# Side-chain changes in a minibinder against an HTH hxlR-type domain-containing protein

A tryptophan stands out on the helical surface considered here, part of an HTH hxlR-type domain-containing protein. Around it lie nonpolar side chains, a serine and a threonine, with charged residues to either side. The binder is a helical miniprotein of 66 residues.

Target sequence: MIPENEMTDQEALSQAETICRTLREDDDGVRREVLAHAGSRWSLGILHALGVYGTMRHAEIKRQMTGVTQRMLTKTLRSMERDGLVVRREFGEIPPRVEYELTPLGMGLLIRMSPIWTWVVENVEDFRKARRIFDSQDDKKPAWQIPPSTPLDSDASD

Starting binder sequence: NSKEEERIVIAFGKRLLKKLKKLKKEGKLAGAEAYMRLVKIFYRFNKYLKNKEIDELAEEIRKVLE

Predicted starting complex, target first:
């Protein structure tokens, strides 16, 4: 949910330009790589699992994530730990226990993603409709590199 | 910041509560798995943020789901 305060077109364009510039000036890749978690299947799965269930062990996270291999889960957790989104804790128990949880940065990312997730859930049928339209036209429109006078203009109807 | 996060979570909870009430009235709560996952996330935000309005939203959501 986003506040309903109006933003002028000039303000929106200025914000967009600043964001684009900031991402282009990302010398060490931190900005792009942290933002990439928001579009990563495995990072989203970990955010969701730890967000919903709290502190979890590796095997517990894996059980929540259909299709993830142990190698991919370990790699993704290390990446998220490196970016400060997840903390890994090893307890001095016998046998040792290792647990993961979201850091304040990880919770902050999850909180800020929640309006986006809600919006997607609410609009899923519109997204499905758009996909159906595109998929029905994909083989018919590969000719964007072909002159417009092709048969598609005259013979497309049934 | 913490105030921005509280505002986001309050708005999220209000929208979620409104939708859950509608689903309950329509008899569709049992099939609302995507919304139940959002509810679980909201409860985690409630534990994470100390805010009276978020506490109240969490209680209202629990009552709807009873």
């Amino acid at each position: 949910m986003i506040p309903e305060n109006e933003m002028t077109d000039q303000e929106a364009l200025s914000q967009a330009e600043t964001i684009c510039r900031t991402l282009r000036e990302d010398d060490d890749g931190v900005r792009r790589e942290v933002l990439a978690h928001a579009g990563s299947r495995w990072s989203l799965g970990i955010l969701h699992a730890l967000g919903v269930y709290g502190t979890m062990r590796h095997a517990e996270i894996k059980r929540q994530m259909t299709g993830v291999t142990q190698r991919m889960l370990t790699k993704t957790l290390r990446s998220m730990e490196r970016d400060g989104l997840v903390v890994r804790r090893e307890f001095g128990e016998i046998p040792p226990r290792v647990e993961y949880e979201l850091t304040p940065l990880g919770m902050g990312l999850l909180i800020r993603m929640s309006p986006i997730w809600t919006w997607v859930v609410e609009n899923v049928e519109d997204f499905r409709k758009a996909r159906r339209i595109f998929d029905s036209q994909d083989d018919k429109k590969p000719a964007w590199q072909i002159p417009p006078s092709t048969p598609l203009d005259s013979d497309a109807s049934d | 910041n913490s105030k921005e996060e509280e505002r986001i979570v309050i708005a999220f909870g209000k929208r979620l509560l409104k939708k859950l009430k509608k689903l309950k009235k329509e008899g569709k709560l049992a099939g609302a798995e995507a919304y139940m996952r959002l509810v679980k996330i909201f409860y985690r935000f409630n534990k994470y943020l100390k805010n009276k309005e978020i506490d109240e939203l969490a209680e209202e959501i629990r009552k709807v789901l009873e």

Every structure and binding outcome below is computed, and none is measured. The binder faces the target with helices 1 and 2. Each variant is made from, and compared with, the best design so far, called the working design.

## 1. I8V, V9M and R37K

Binding after I8V, V9M and R37K is predicted to be far weaker. In the starting binder, I8 and V9 of helix 1 rest against target I111, I8 also meets target P115, and R37 of helix 2 grazes target H48. The variant cannot be placed reliably on the target, so no single change can be blamed, and all three are dropped.

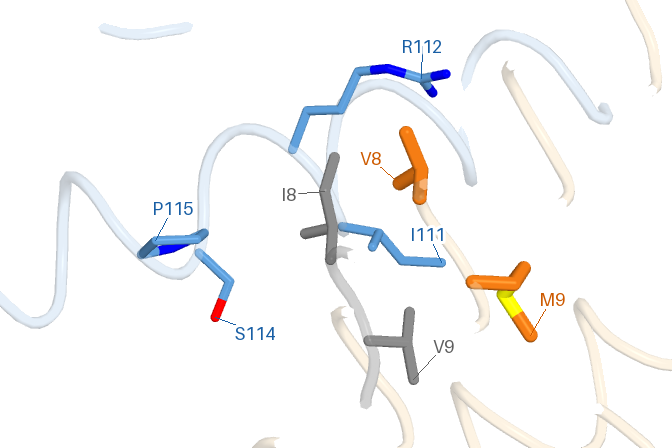
I8V and V9M beside target I111, R112, S114 and P115, with old side chains gray, new ones orange and target residues blue. Only one of the repeated predictions is pictured each time, with dashes for its possible hydrogen bonds; the text follows the consensus of the predictions, so the two can differ.

## 2. A34I

Our model estimates that A34I leaves binding about the same. Alanine at this helix 2 position lies against target V121, and so does isoleucine, while binder I41 loses its contact with target W117. The extra bulk finds no new partner, and alanine stays.

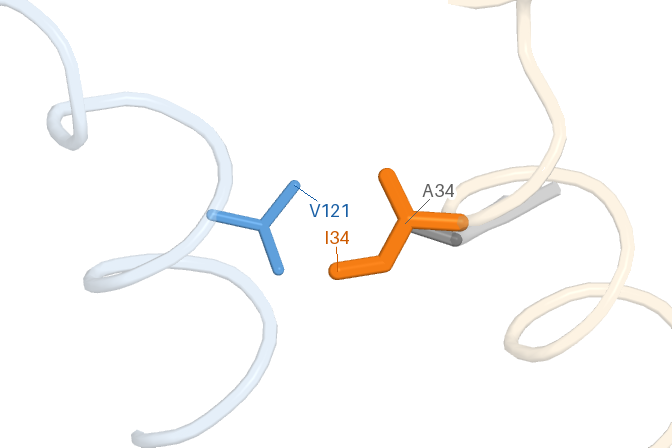
A34I beside target V121.

## 3. E5Q

For E5Q, the computed verdict is neutral for binding. Binder E5, in helix 1, touches target I111 and R112 and forms a salt bridge with the arginine. Uncharged glutamine keeps only the contact with I111, which suggests that this salt bridge contributes little here. The change is not kept.

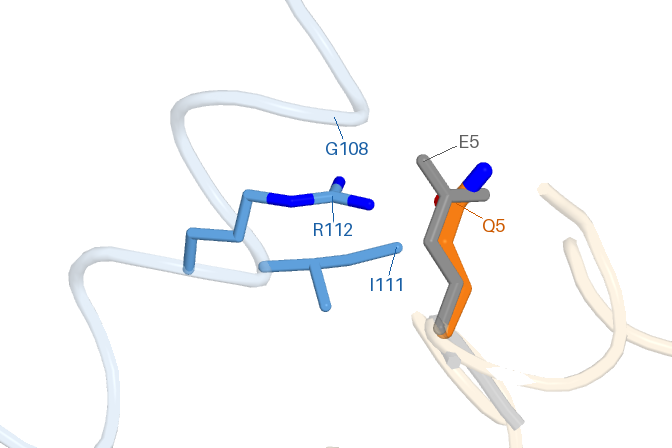
E5Q with target G108, I111 and R112.

## 4. I8Q

Binding after I8Q is expected to be weaker. Isoleucine fits against target I111 and P115, whereas glutamine only brushes target I111 and R112. The salt bridge between binder E4 and target R112 also disappears. A polar amide is probably a poor cover for this nonpolar patch, and isoleucine remains.

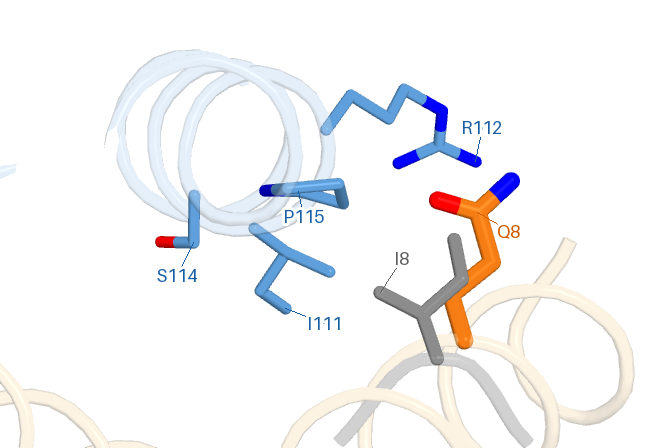
I8Q with target I111, R112, S114 and P115.

## 5. A11D

The model finds essentially no change in binding with A11D. Neither alanine nor aspartate at this helix 1 position has a lasting contact with the target, which may be why the added charge is tolerated. The starting sequence is still the working design.

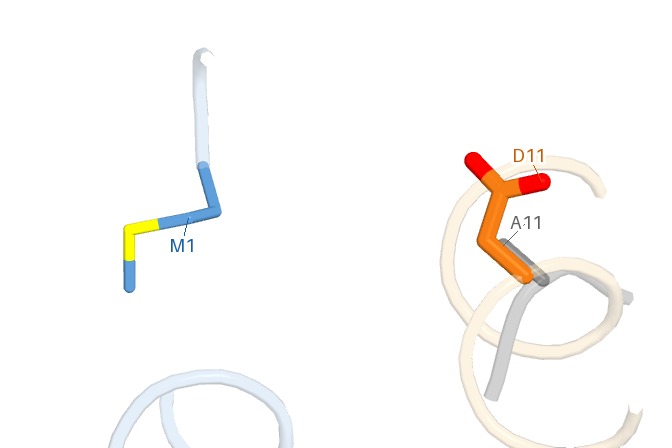
A11D shown with target M1.

## 6. E5D, K19L and R62K

Together, E5D, K19L and R62K are predicted to stabilize binding. The shorter binder D5 keeps the contact with target I111 and the salt bridge to target R112, though it no longer lies against the arginine. Further along helix 1, L19 reaches target E122, where lysine had no consistent partner. Position 62, in helix 3, has no such partner before or after.

Elsewhere, binder I8 gains a contact with target R112, and binder E4 loses its salt bridge to that residue. The added packing may explain the gain, but the effects of the changes cannot be separated. All three enter the working design.

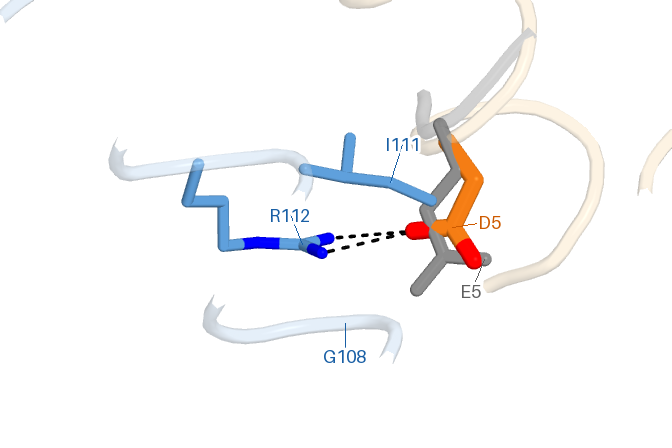
E5D beside target G108, I111 and R112.

## 7. L38N

Modelled binding is weaker after L38N. In the working design, this helix 2 leucine nestles against target W117, T118 and V121. Asparagine trades that packing for a hydrogen bond to T118, while binder F12 picks up target P115. The new interactions apparently cannot repay the lost nonpolar contact, and leucine is retained.

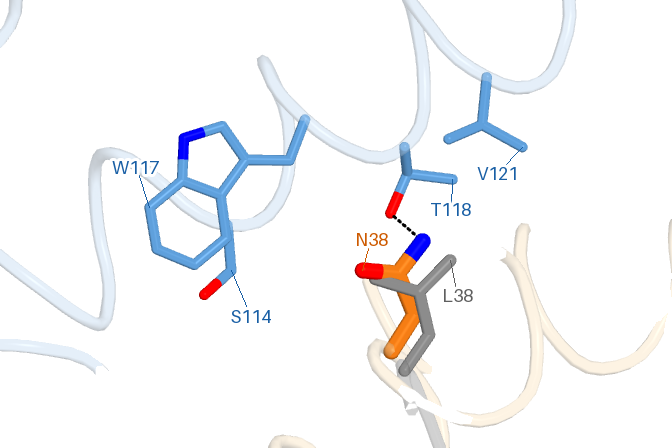
L38N with target S114, W117, T118 and V121.

## 8. F12D

Our model estimates that F12D boosts binding. The phenylalanine, in helix 1, leans on target S114. Aspartate keeps that contact, adds one with target P115, and hydrogen-bonds to target S114 and T118, although binder A34 no longer touches target V121. Serine and threonine both carry hydroxyl groups, so a carboxylate plausibly suits this spot better than an aromatic ring. F12D is carried forward.

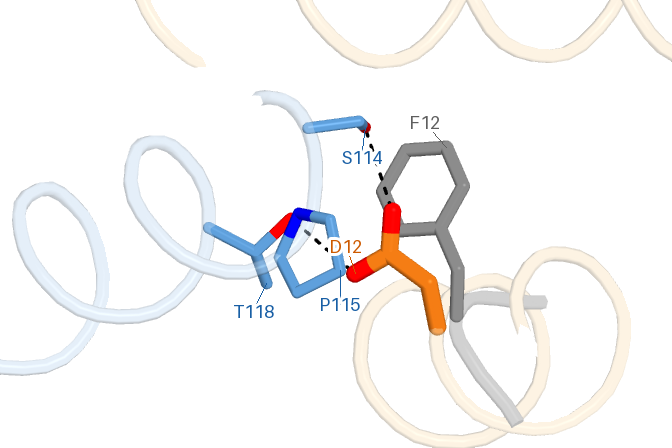
F12D with target S114, P115 and T118.

## 9. R44A

The computed verdict on R44A is that it stabilizes binding. Binder R44, in helix 2, donates a hydrogen bond to the backbone of target G51 and lies against target G51 and M107. Alanine merely skims target G51 and V52, so the contacts do not explain the gain. Possibly, confining a long, charged side chain here costs more than it returns. R44A joins the working design.

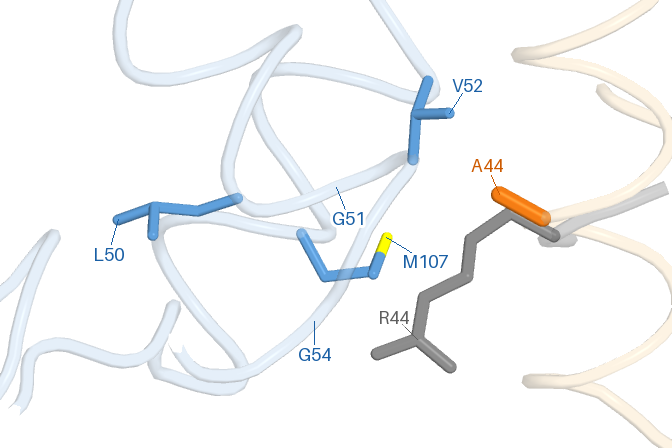
R44A among target L50, G51, V52, G54 and M107.

## 10. R37K

Binding after R37K is predicted to be about the same. Both basic side chains reach from helix 2 to target H48, and arginine stays. This hints that the loss in variant 1 stems from its helix 1 changes, although the surrounding sequence now differs.

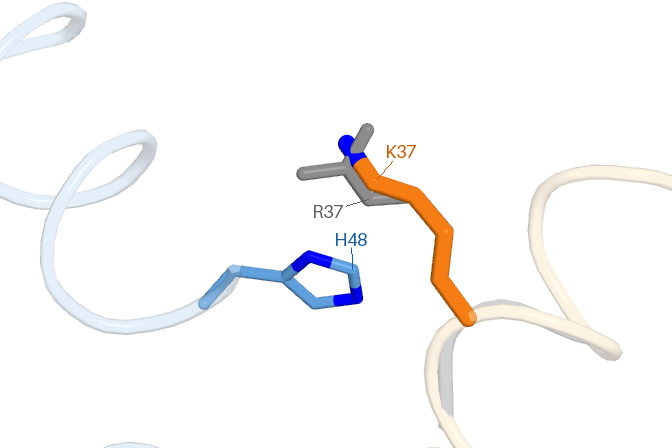
R37K beside target H48.

## 11. R15H

By the model's estimate, R15H makes little difference to binding. The helix 1 arginine forms a salt bridge with target E122, whereas histidine hydrogen-bonds to that glutamate and touches target T118. Binder R37 and K40 lose their respective contacts with target H48 and V52. Gains and losses may cancel, and the change is set aside.

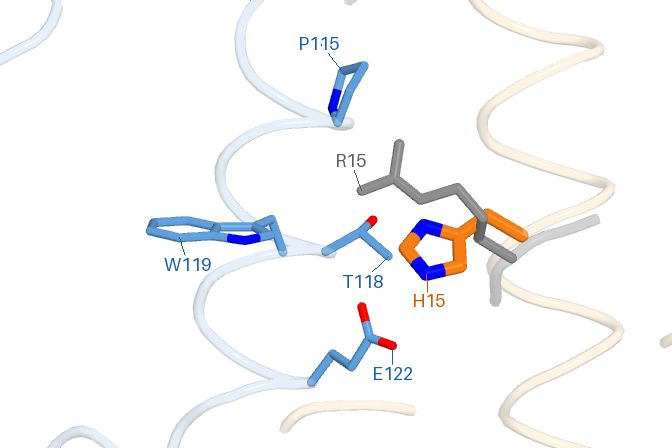
R15H with target P115, T118, W119 and E122.

## 12. A32H

A32H is judged neutral for predicted binding. This binder loop position does not engage the target consistently as either alanine or histidine. The contact between binder R37 and target H48 is lost at no evident cost, and the working design is unchanged.

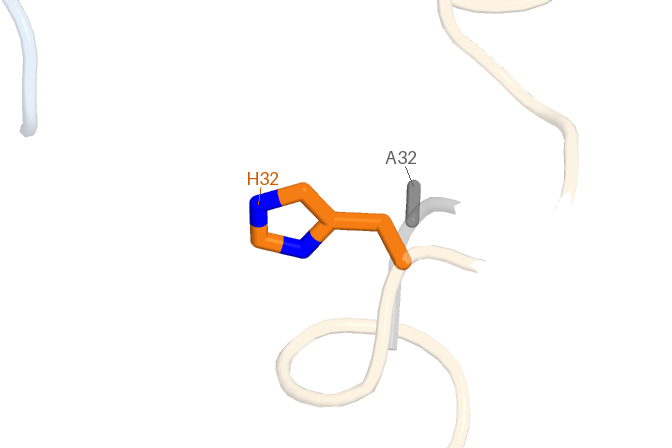
A32H, with no target residue near enough to draw.

## 13. I8Q

Binding after I8Q, now made in the current working design, is computed to be far weaker. Isoleucine here spans target I111, R112 and P115, while glutamine holds only I111, and binder R37 parts from target H48. As in variant 4, the position seems to need a branched nonpolar side chain that reaches the target proline. Isoleucine is kept.

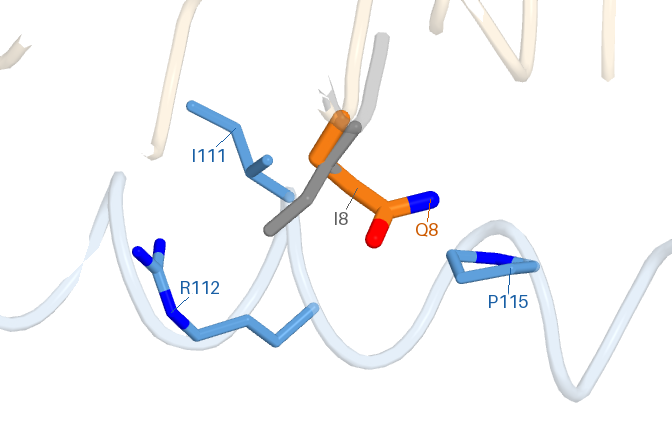
I8Q with target I111, R112 and P115.

## 14. A34G

Our model estimates that A34G greatly diminishes binding. Binder A34 has no persistent target contact in the working design, and the variant yields no trustworthy bound structure, so contacts offer no explanation. Since isoleucine is tolerated in variant 2, glycine's flexibility may be the difficulty, perhaps loosening the start of helix 2. Alanine remains.

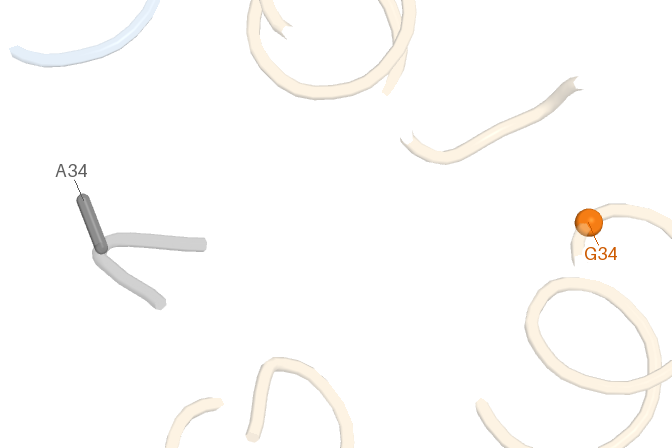
A34G laid onto the earlier design's pose, with no target residue near enough to draw.

## 15. K52P

For K52P, the prediction is a neutral effect on binding. Neither residue at this helix 3 position holds a contact with the target. Proline often disrupts helices, but it may be accommodated this close to the beginning of one. The change is not adopted.

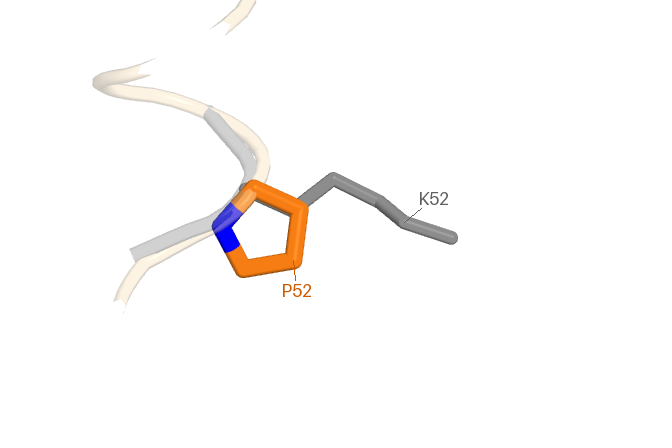
K52P, with no target residue within drawing range.

## 16. A32H, R37K and K40P

Expected binding after A32H, R37K and K40P is about the same. In the binder, H32 newly grazes target V121, K37 only brushes target H48 and W117 where arginine rested on H48, and P40 preserves lysine's contact with target V52. Binder E33 also gains a hydrogen bond to target W117 and a contact with target V121. These shifts bring no apparent net benefit, and none of the changes is kept.

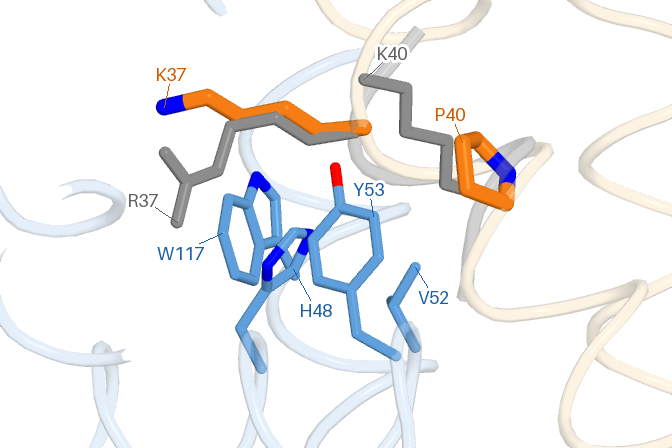
K40P and R37K with target H48, V52, Y53 and W117.

## 17. R7K

The model suggests that R7K does not appreciably alter binding. The exchange conserves a positive charge on helix 1, and neither side chain has a regular partner on the target, so little is likely to be disturbed. Arginine stays.

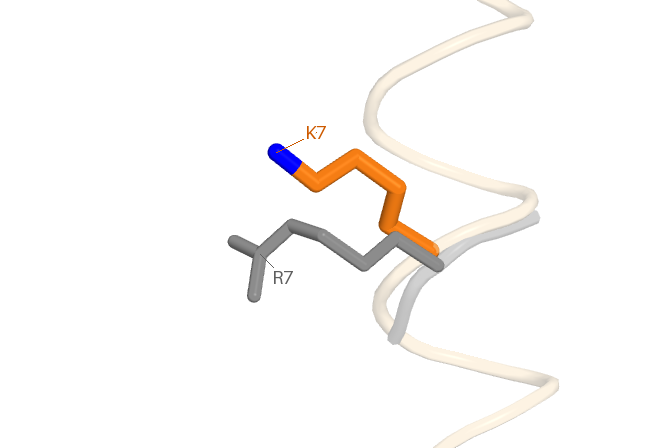
R7K, with no target residue close enough to show.

## 18. L38A

The modelled verdict on L38A is that it destabilizes binding. Leucine covers target W117, T118 and V121, whereas alanine scarcely reaches W117 and T118. Taken with L38N, this suggests that the position needs nonpolar bulk, and leucine is retained.

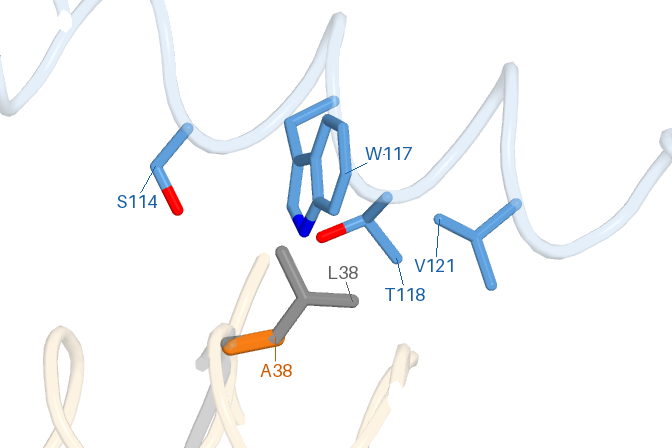
L38A with target S114, W117, T118 and V121.

## The design and its interface

The best design overall is variant 9, which carries E5D, F12D, K19L, R44A and R62K. It is predicted to bind far better than the starting design, and its interface is modelled with confidence.

Final binder sequence: NSKEDERIVIADGKRLLKLLKKLKKEGKLAGAEAYMRLVKIFYAFNKYLKNKEIDELAEEIKKVLE

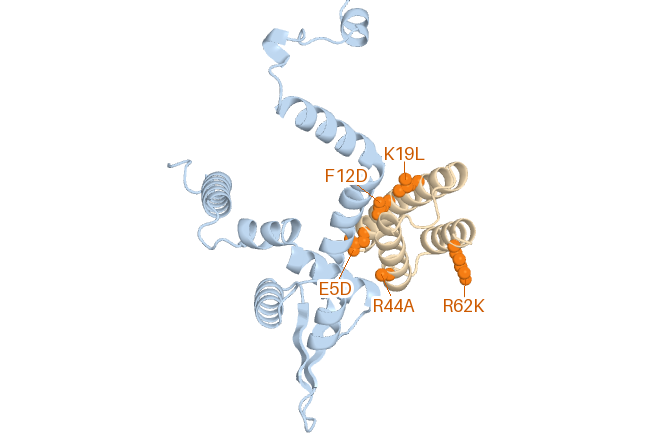
The whole final complex, with the target pale blue, the binder pale orange and the side chains that differ from the start as orange spheres.

The predictions favor substantial nonpolar side chains at binder positions 8 and 38: isoleucine against target I111, R112 and P115, and leucine against target W117, T118 and V121. Binder V9, F45 and Y48 add packing around target I111, and binder I41 meets target H48 and W117, although none of these is tested alone. At binder position 12, aspartate is preferred to phenylalanine, probably because it hydrogen-bonds to target S114 and T118.

The edges appear more permissive. Binder D5 and R15 pair with target R112 and E122, but polar substitutes are tolerated at both positions. Either arginine or lysine serves beside target H48, and alanine is favored over arginine at binder position 44, opposite target G51. What the predictions advise against is glutamine at binder position 8, a small or polar residue at 38, and glycine at 34.